Q: How does an antibody grip a site where exposed strand backbone lies among arginines and small hydrophobic patches? The target is the Rho-binding antiterminator from Shewanella.

Target sequence: MQSYTPINCDHHDYIELACVRGYPLIIILTDGSEVRGRALTTETRADHSEWLVVKTAVHQRSIRLDSIAKISTDIEGASFSSINLK

Starting Fv: VH: QVQLVQSGGGVVQPRRSLRLSCAASGFTFSSHDMHWVRQAPGKGLEWVAVILSDGDKKYYADSVKGRFTVSRDNSKNTLYLQMNSLRAEDTSVYYCARLGYYDSPYVSNIYFLDTWGQGTLVTVSS VL: QPVLTQPPSASGSPGQRVTISCSGSSSSPIRSYVNWYQQLPGTAPKLLIYSNDKRPSGVPDRFSGSKSGTSASLAISGLQSEDEAVYYCAAESFFSDQPFVFGGGTKLTVL

Backbone model:
């Protein structure tokens, strides 16, 4: 397990925007795995790592921000379609 | 040890109702989302319903929406499936299952059905 | 929502290795985490593999799971007669009321 590395401010701003607007996201992790969900919020954990919380079909899932390689959304009128974070 | 013991199946005529029960033991029932999965004779597994741990949020397969109601009594550690307006295509073995989860270092709440009840046969025939 | 395709049957002799595949379509490839369930004749399904490649306590290490890009595999080495069962893959579904999708199942015969 790698120590958490804060992501750059511009990338964090896109994640916050997605949460405020409730964007449905396709999230590609650095290991190539994909997670999909509607952006809800970010959380800071006791080890100071920051996580994106998404709503999947009926559940919630959390993804550590520094493990995110790419976020995208296809919702009409979104402020972005795709952002590479790695 | 985690156990799910089912009851309430049987043979029933179309358009009638039946209630299935699933009694839980060996874990904190109120902390787990619970699922129903069914299997028609000679066929594969079909997801039916879920009720979240707090008992408020419920979701159903399209094939059963409006006819089936999942519920739980956390004080009795029991999950229920109320099946109304039964049809021949509802004939199946019905399984209750507990939602388990795994937290990796980078992703939390990776879900799977970790414990299954023994199954209850429901036969809908005229 | 994804459709999970498995071969309807598989076979092997005792001691051999058998692989059972689970794939999506080109338009709906498997990208989420995959679980495997074993259903012995006349019994309920039992969790065999979760989160692509992890074994619950009590599952022998001759059962292994893997995921490569958009497809998944269950491998059974050292095949034994008690391994005769139906094997189902399952994946999480997103953005729908249905949280899991099951493959059609693979009936394994031990010769």
């Amino acid at each position: 397990m790698q120590s958490y590395t804060p992501i750059n401010c511009d990338h964090h701003d896109y994640i916050e925007l997605a949460c405020v607007r409730g964007y449905p996201l396709i999230i590609i992790l650095t290991d190539g795995s994909e997670v999909r969900g509607r952006a809800l919020t970010t959380e800071t954990r006791a080890d100071h790592s920051e996580w994106l919380v998404v709503k999947t079909a009926v559940h919630q899932r959390s993804i550590r921000l520094d493990s995110i390689a790419k976020i995208s959304t296809d919702i009409e009128g979104a402020s972005f379609s795709s952002i590479n974070l790695k | 040890q985690v156990q799910l013991v089912q009851s309430g199946g049987g043979v029933v005529q179309p358009r009638r109702s039946l209630r299935l029960s699933c009694a839980a033991s060996g874990f904190t029932f109120s902390s787990h989302d619970m699922h129903w999965v069914r299997q028609a004779p000679g066929k594969g597994l079909e997801w039916v319903a879920v009720i979240l741990s707090d008992g408020d949020k419920k979701y159903y397969a399209d094939s059963v929406k409006g006819r089936f109601t999942v519920s739980r009594d956390n004080s009795k550690n029991t999950l229920y499936l109320q099946m109304n307006s039964l049809r021949a295509e509802d004939t199946s073995v019905y399984y209750c299952a507990r939602l388990g989860y795994y937290d990796s270092p980078y992703v939390s709440n990776i879900y799977f059905l970790d414990t299954w009840g023994q199954g209850t046969l429901v036969t809908v025939s005229s | 929502q994804p459709v999970l395709t498995q071969p309807p049957s598989a076979s092997g002799s005792p001691g051999q290795r058998v692989t059972i595949s689970c794939s999506g379509s080109s338009s709906s490839p498997i990208r989420s985490y995959v679980n495997w369930y074993q259903q012995l004749p006349g019994t309920a399904p039992k969790l065999l593999i979760y989160s692509n490649d992890k074994r619950p306590s009590g599952v022998p290490d001759r059962f292994s799971g893997s995921k490569s890009g958009t497809s998944a595999s269950l491998a059974i080495s050292g095949l034994q007669s008690e391994d005769e069962a139906v094997y189902y893959c399952a994946a999480e579904s997103f953005f729908s009321d249905q949280p899991f999708v099951f493959g059609g199942g693979t009936k394994l015969t031990v010769l």

A: It has to satisfy backbone hydrogen bonds while accommodating both charged and nonpolar side chains. The structures and binding effects here, however reasonable, are computed rather than measured. H: and L: mark the binder's heavy and light chains, each numbered sequentially; unprefixed residues are the target's.

Q: What does H:Y106W/H:S108P/L:Y33L/L:F95R do?

A: In CDR-H3, H:Y106 pairs backbones with R64, hydrogen-bonds to the Q2 backbone and rests against R64 and S67, while H:S108 pairs with S62. L:Y33 grazes L29, S33 and R61, and L:F95 grazes A57. Predicted affinity is far lower than for the start, which remains the reference, the best design so far. No reliable pose emerges. Proline lacks an amide hydrogen and may break the S62 pairing, though the other changes could contribute.

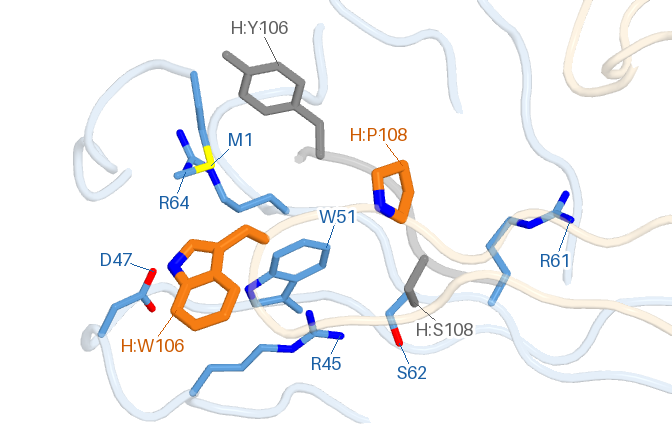
H:Y106W/H:S108P overlaid on the reference pose near S62 and R64, with old side chains gray, new ones orange and target residues blue. Throughout, dashed lines are the polar contacts of just the one model drawn; only those that persist from model to model count as bonds in the text.

Q: And H:Y59V/H:V107W/H:I110Q/H:Y111H?

A: H:Y59 in CDR-H2 lies against V58. H:V107 leans on R61, which H:I110 brushes, and H:Y111 covers H59 and bonds to the Q60 backbone. This mutant is expected to be a much weaker binder. The histidine meets H59 and R61, but the valine and tryptophan hardly engage, and the glutamine has no partner. Despite new hydrogen bonds elsewhere, H:Y106 releases Q2. Poorer packing on V58 and R61 is a plausible cause.

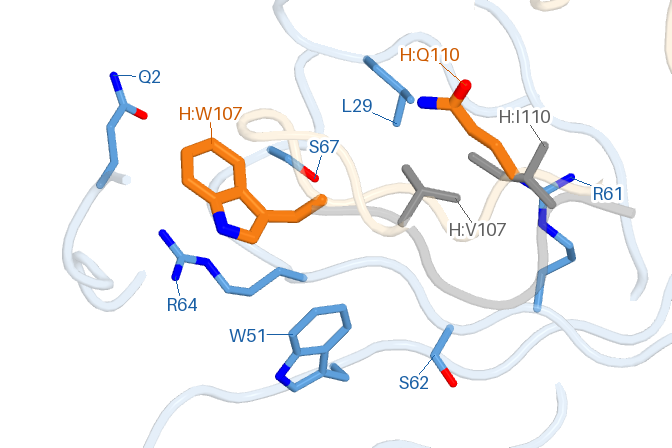
H:V107W/H:I110Q with W51, R61 and S62.

Q: What about H:S108Q/L:F95D?

A: H:S108 bonds to S62 through both backbone and side chain; L:F95, in CDR-L3, skims A57. The pair is predicted to be harmless, without gain, and is not kept. Glutamine preserves the backbone pairing and reaches R45 and W51, perhaps offsetting the serine's lost bonds. The aspartate makes no lasting contact.

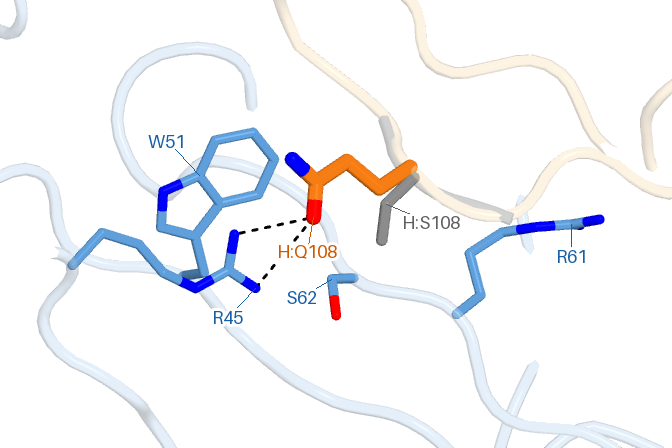
H:S108Q with R45, W51 and S62.

Q: How does H:I110D/L:R31Y fare?

A: H:I110 brushes R61, while L:R31 in CDR-L1 forms a salt bridge with E34 but sits near the like-charged R36. By the model, the mutant is far less likely to bind. The aspartate bridges to R61 and the tyrosine lies on R36, yet H:V107 loses R61 and H:D33 loses H59. The new charge pair may cost more in disturbed contacts than it returns.

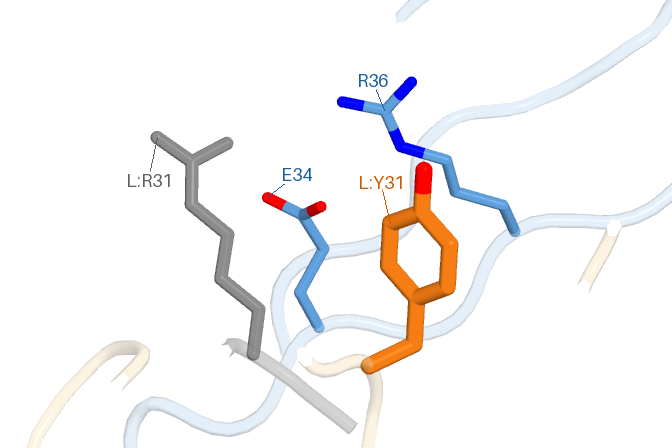
L:R31Y with E34 and R36.

Q: What happens with H:H35S/L:F94H?

A: H:H35 in CDR-H1 just reaches H59, and L:F94 rests on R36 and T56. Predicted affinity is higher, making this the reference. The serine has no target partner, and the new histidine retains R36. L:R31 trades its E34 salt bridge for backbone pairing, L:Y33 settles on S33, and the H:S108 backbone bonds to R61, while H:L99 and H:Y111 leave H59. The added backbone bonds may explain the gain, but neither change can be credited alone.

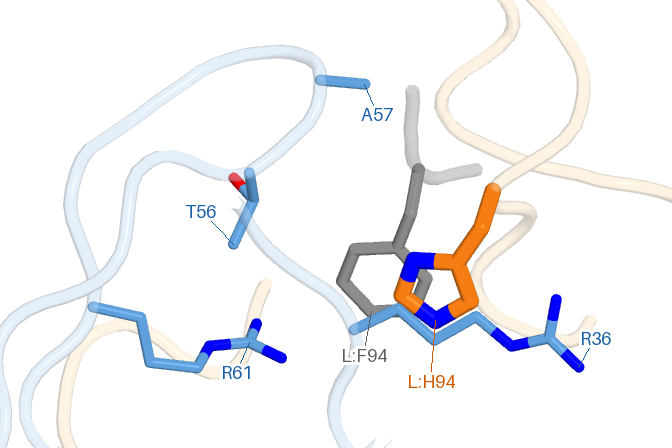
L:F94H with R36 and T56.

Q: And H:S108T/L:Y33F?

A: H:S108 hydrogen-bonds with R61 and S62, and L:Y33 sits against S33. Together the changes are predicted to boost binding, and both join the reference. Threonine keeps those bonds and adds packing on S62, while phenylalanine contacts V35 as well as S33. Adding a methyl and removing a hydroxyl probably improve the nonpolar fit against these strands.

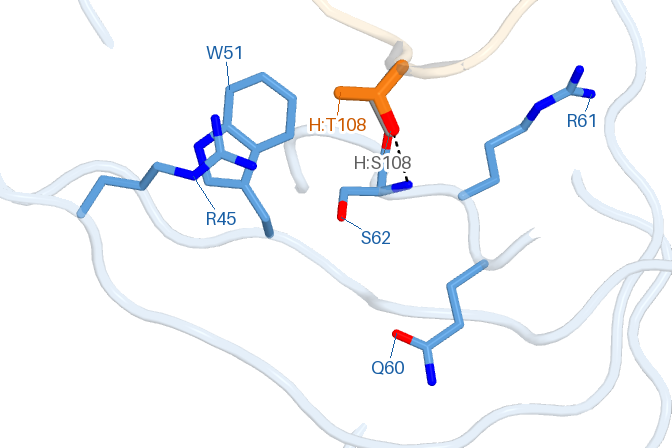
H:S108T with R61 and S62.

Q: What comes of H:P105S/L:S32K?

A: H:P105 rests on M1, and L:S32 lightly touches E34. The pair is predicted to be very harmful, leaving no dependable pose. Losing proline may loosen CDR-H3, or lysine may be unwelcome near R36; there are no contacts to decide between them.

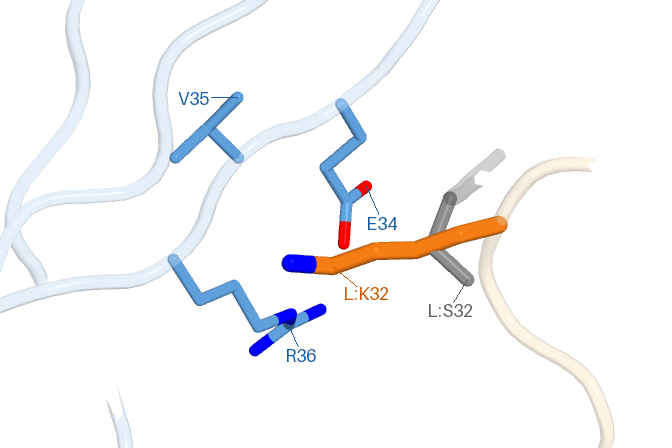
L:S32K with E34, V35 and R36.

Q: What about L:S32G/L:F95S/L:D97S/L:F100Y?

A: The first three graze E34, R36 and A57 respectively, and L:F100 has no stable contact. Predicted affinity is about the same, so the reference stands. The tyrosine hydrogen-bonds to H59, H:Y111 replaces H:Y101 against that residue, and H:Y59 gains packing on V58. The rearrangement around H59 seems to be an even trade.

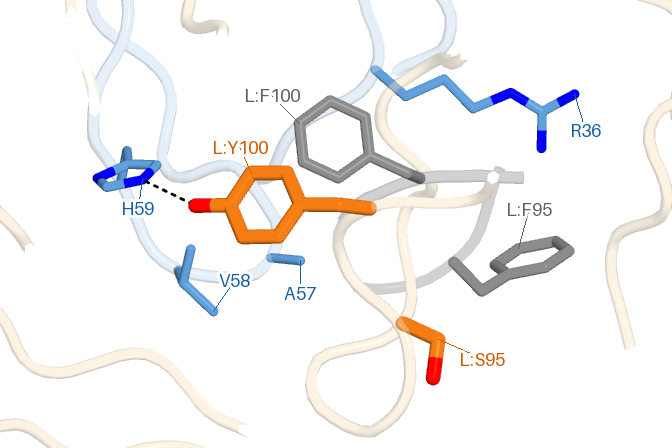
L:F95S/L:F100Y with R36, A57 and H59.

Q: And H:D56S/H:G100D?

A: Neither original residue, in CDR-H2 and CDR-H3 respectively, steadily touches the target. The model finds the mutant about as likely to bind, and it is set aside. The replacements make no steady contact either, so these charges probably lie too far out to matter.

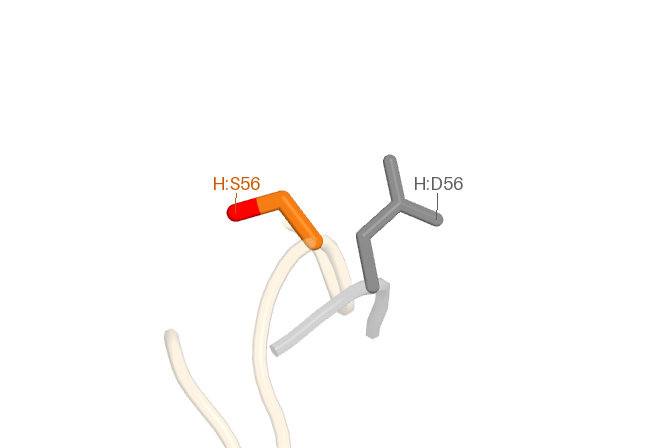
H:D56S, with no target residue near enough to draw.

Q: How does H:P105Q/L:S32K/L:E92D/L:H94Y turn out?

A: H:P105 contacts M1 and L:S32 skims E34. In CDR-L3, L:E92 forms a salt bridge with R61, and L:H94 packs and hydrogen-bonds with R36. The changes are predicted to diminish binding sharply, and the pose becomes uncertain. The shorter aspartate might miss R61, but proline loss and the added lysine are again suspects.

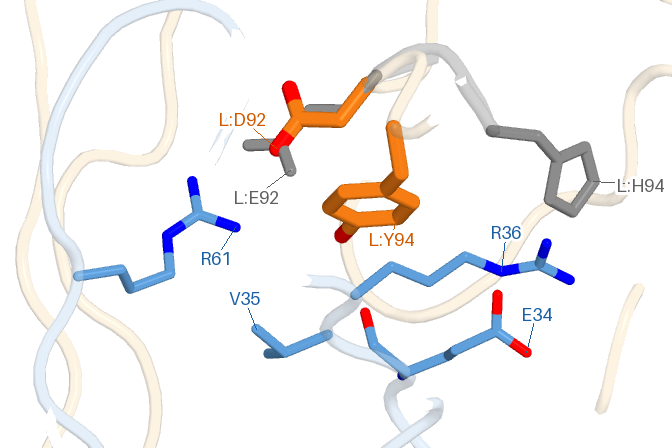
L:H94Y/L:E92D overlaid on the reference pose near R36 and R61.

Q: What of H:P105L/H:Y106F/L:R31K/L:S32R?

A: H:P105 meets M1, and H:Y106 holds Q2, R64 and S67. L:R31 packs and pairs backbones with E34, which L:S32 brushes. A far weaker binder is expected, with no trustworthy pose. Phenylalanine lacks the hydroxyl that presumably bonds to Q2. Proline loss also coincides again with a positive charge at L:32, so their effects cannot be separated.

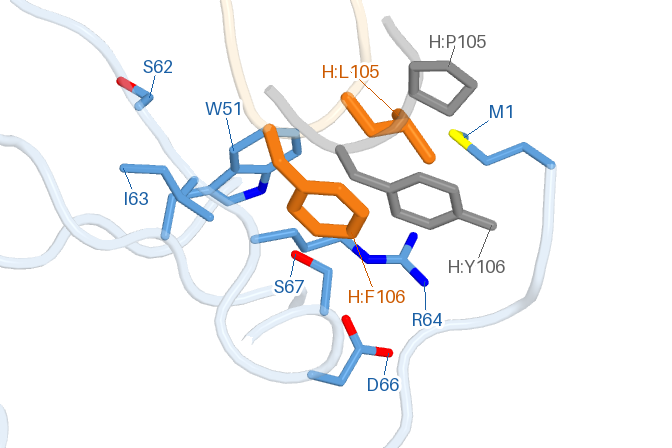
H:Y106F/H:P105L overlaid on the reference pose near M1, R64 and S67.

Q: And H:Y106R/L:F33R?

A: H:Y106 bonds to Q2 and lies along R64 and S67; L:F33 covers S33 and V35. Predicted affinity is much lower. H:R106 keeps the R64 backbone pairing and contacts Q2 and S67, but stops packing on R64, and H:P105 loses M1. L:R33 gives up its packing for a salt bridge with D31. Although packing grows on V58, H59 and I63, flexible cations seem poor substitutes for rings on this arginine-rich surface.

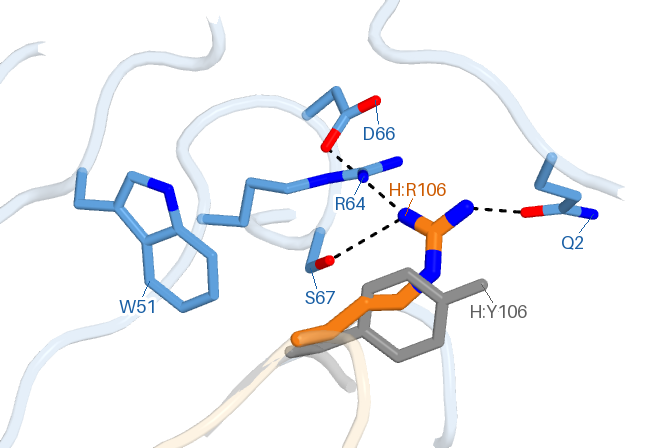
H:Y106R with Q2, R64 and S67.

Q: What does H:D56S/L:P29I/L:F95S/L:D97S do?

A: H:D56 and L:P29 have no steady partners, while L:F95 grazes R36 and L:D97 grazes A57. The set is predicted to be helpful and becomes the reference. Of the new residues only L:S95 even brushes the target, at A57, but L:S28 now hydrogen-bonds to E34 and R36, and H:Y59 packs against V58. Removing proline may let neighboring L:S28 move into place. That fits the other changes appearing earlier in neutral mutants, though L:P29I is not tested alone.

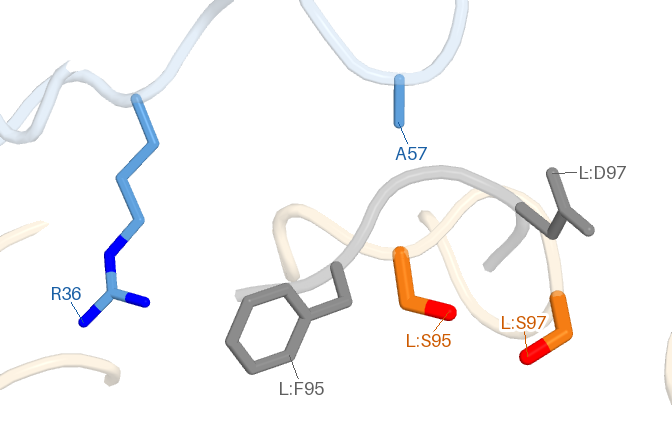
L:F95S/L:D97S with R36 and A57.

Q: How about H:Y111S/L:S95D?

A: H:Y111 lies against H59, and L:S95 skims A57. Predicted affinity hardly moves, and the reference stays. The serine only brushes H59 and R61, and the aspartate grazes A57. The ring may be dispensable because H:Y101 and H:N109 also cover H59.

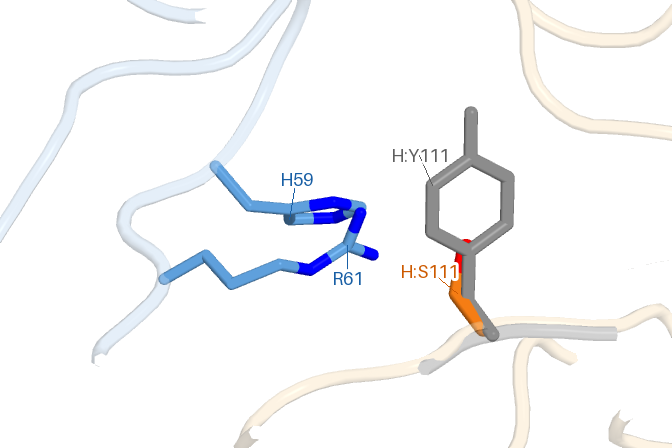
H:Y111S with H59 and R61.

Q: And H:G100D/L:S95T?

A: H:G100 has no stable contact, and L:S95 just reaches A57. These changes are predicted to be harmless but no help, and are not kept. The aspartate finds no partner and the threonine still only grazes A57, suggesting both positions are peripheral.

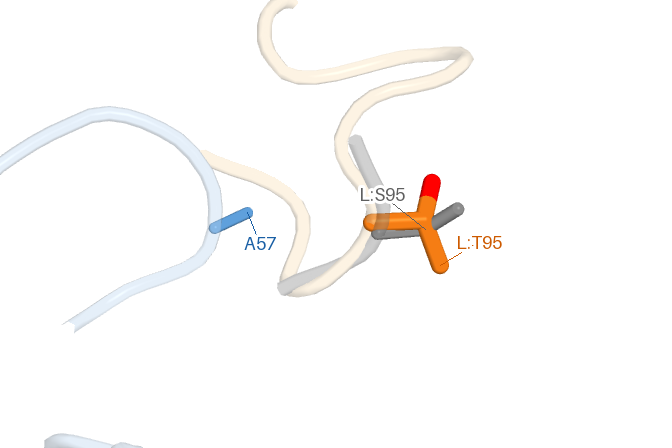
L:S95T with A57.

Q: Which design is best overall?

A: The one carrying H:H35S/H:D56S/H:S108T and L:P29I/L:Y33F/L:F94H/L:F95S/L:D97S. It is expected to be a far stronger binder than the start, and its interface is confidently modelled.

Final sequence: VH: QVQLVQSGGGVVQPRRSLRLSCAASGFTFSSHDMSWVRQAPGKGLEWVAVILSDGSKKYYADSVKGRFTVSRDNSKNTLYLQMNSLRAEDTSVYYCARLGYYDSPYVTNIYFLDTWGQGTLVTVSS VL: QPVLTQPPSASGSPGQRVTISCSGSSSSIIRSFVNWYQQLPGTAPKLLIYSNDKRPSGVPDRFSGSKSGTSASLAISGLQSEDEAVYYCAAESHSSSQPFVFGGGTKLTVL

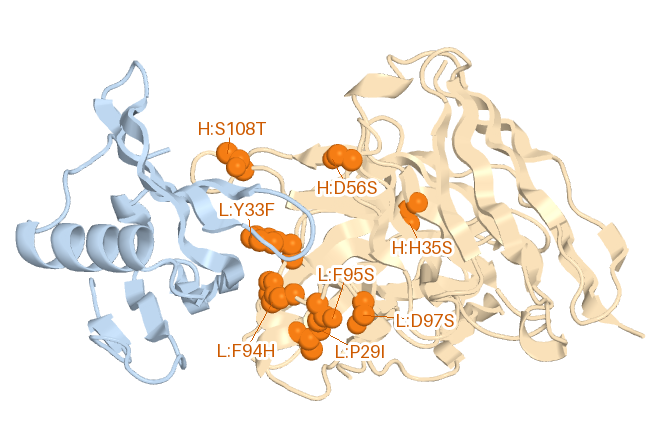
The final complex, target pale blue and binder pale orange, with side chains that differ from the start as orange spheres.

Q: So what does this target want from a binder?

A: The predictions favor backbone pairing at two places: H:Y106 and H:T108 with R64 and S62, and L:R31 with E34. Around these they favor nonpolar or aromatic packing, with H:P105 on M1, H:Y106 on R64, H:V107 on R61, H:Y59 and L:P99 on V58, and L:F33 on V35. Polar partners complete the modelled fit: glutamate at L:92 for R61, asparagine at H:109 for the Q60 backbone, histidine at L:94 for R36, and serine at L:28 for E34 and R36. H:100 and L:95 appear tolerant.

Since every mutant combines changes, the warnings are inferences. The predictions argue against proline at H:108, a bulky ring at H:107, polar replacements at H:110, arginines at H:106 and L:33, and losing H:P105 while making L:32 positive. They also disfavor gaining a salt bridge at the expense of existing packing.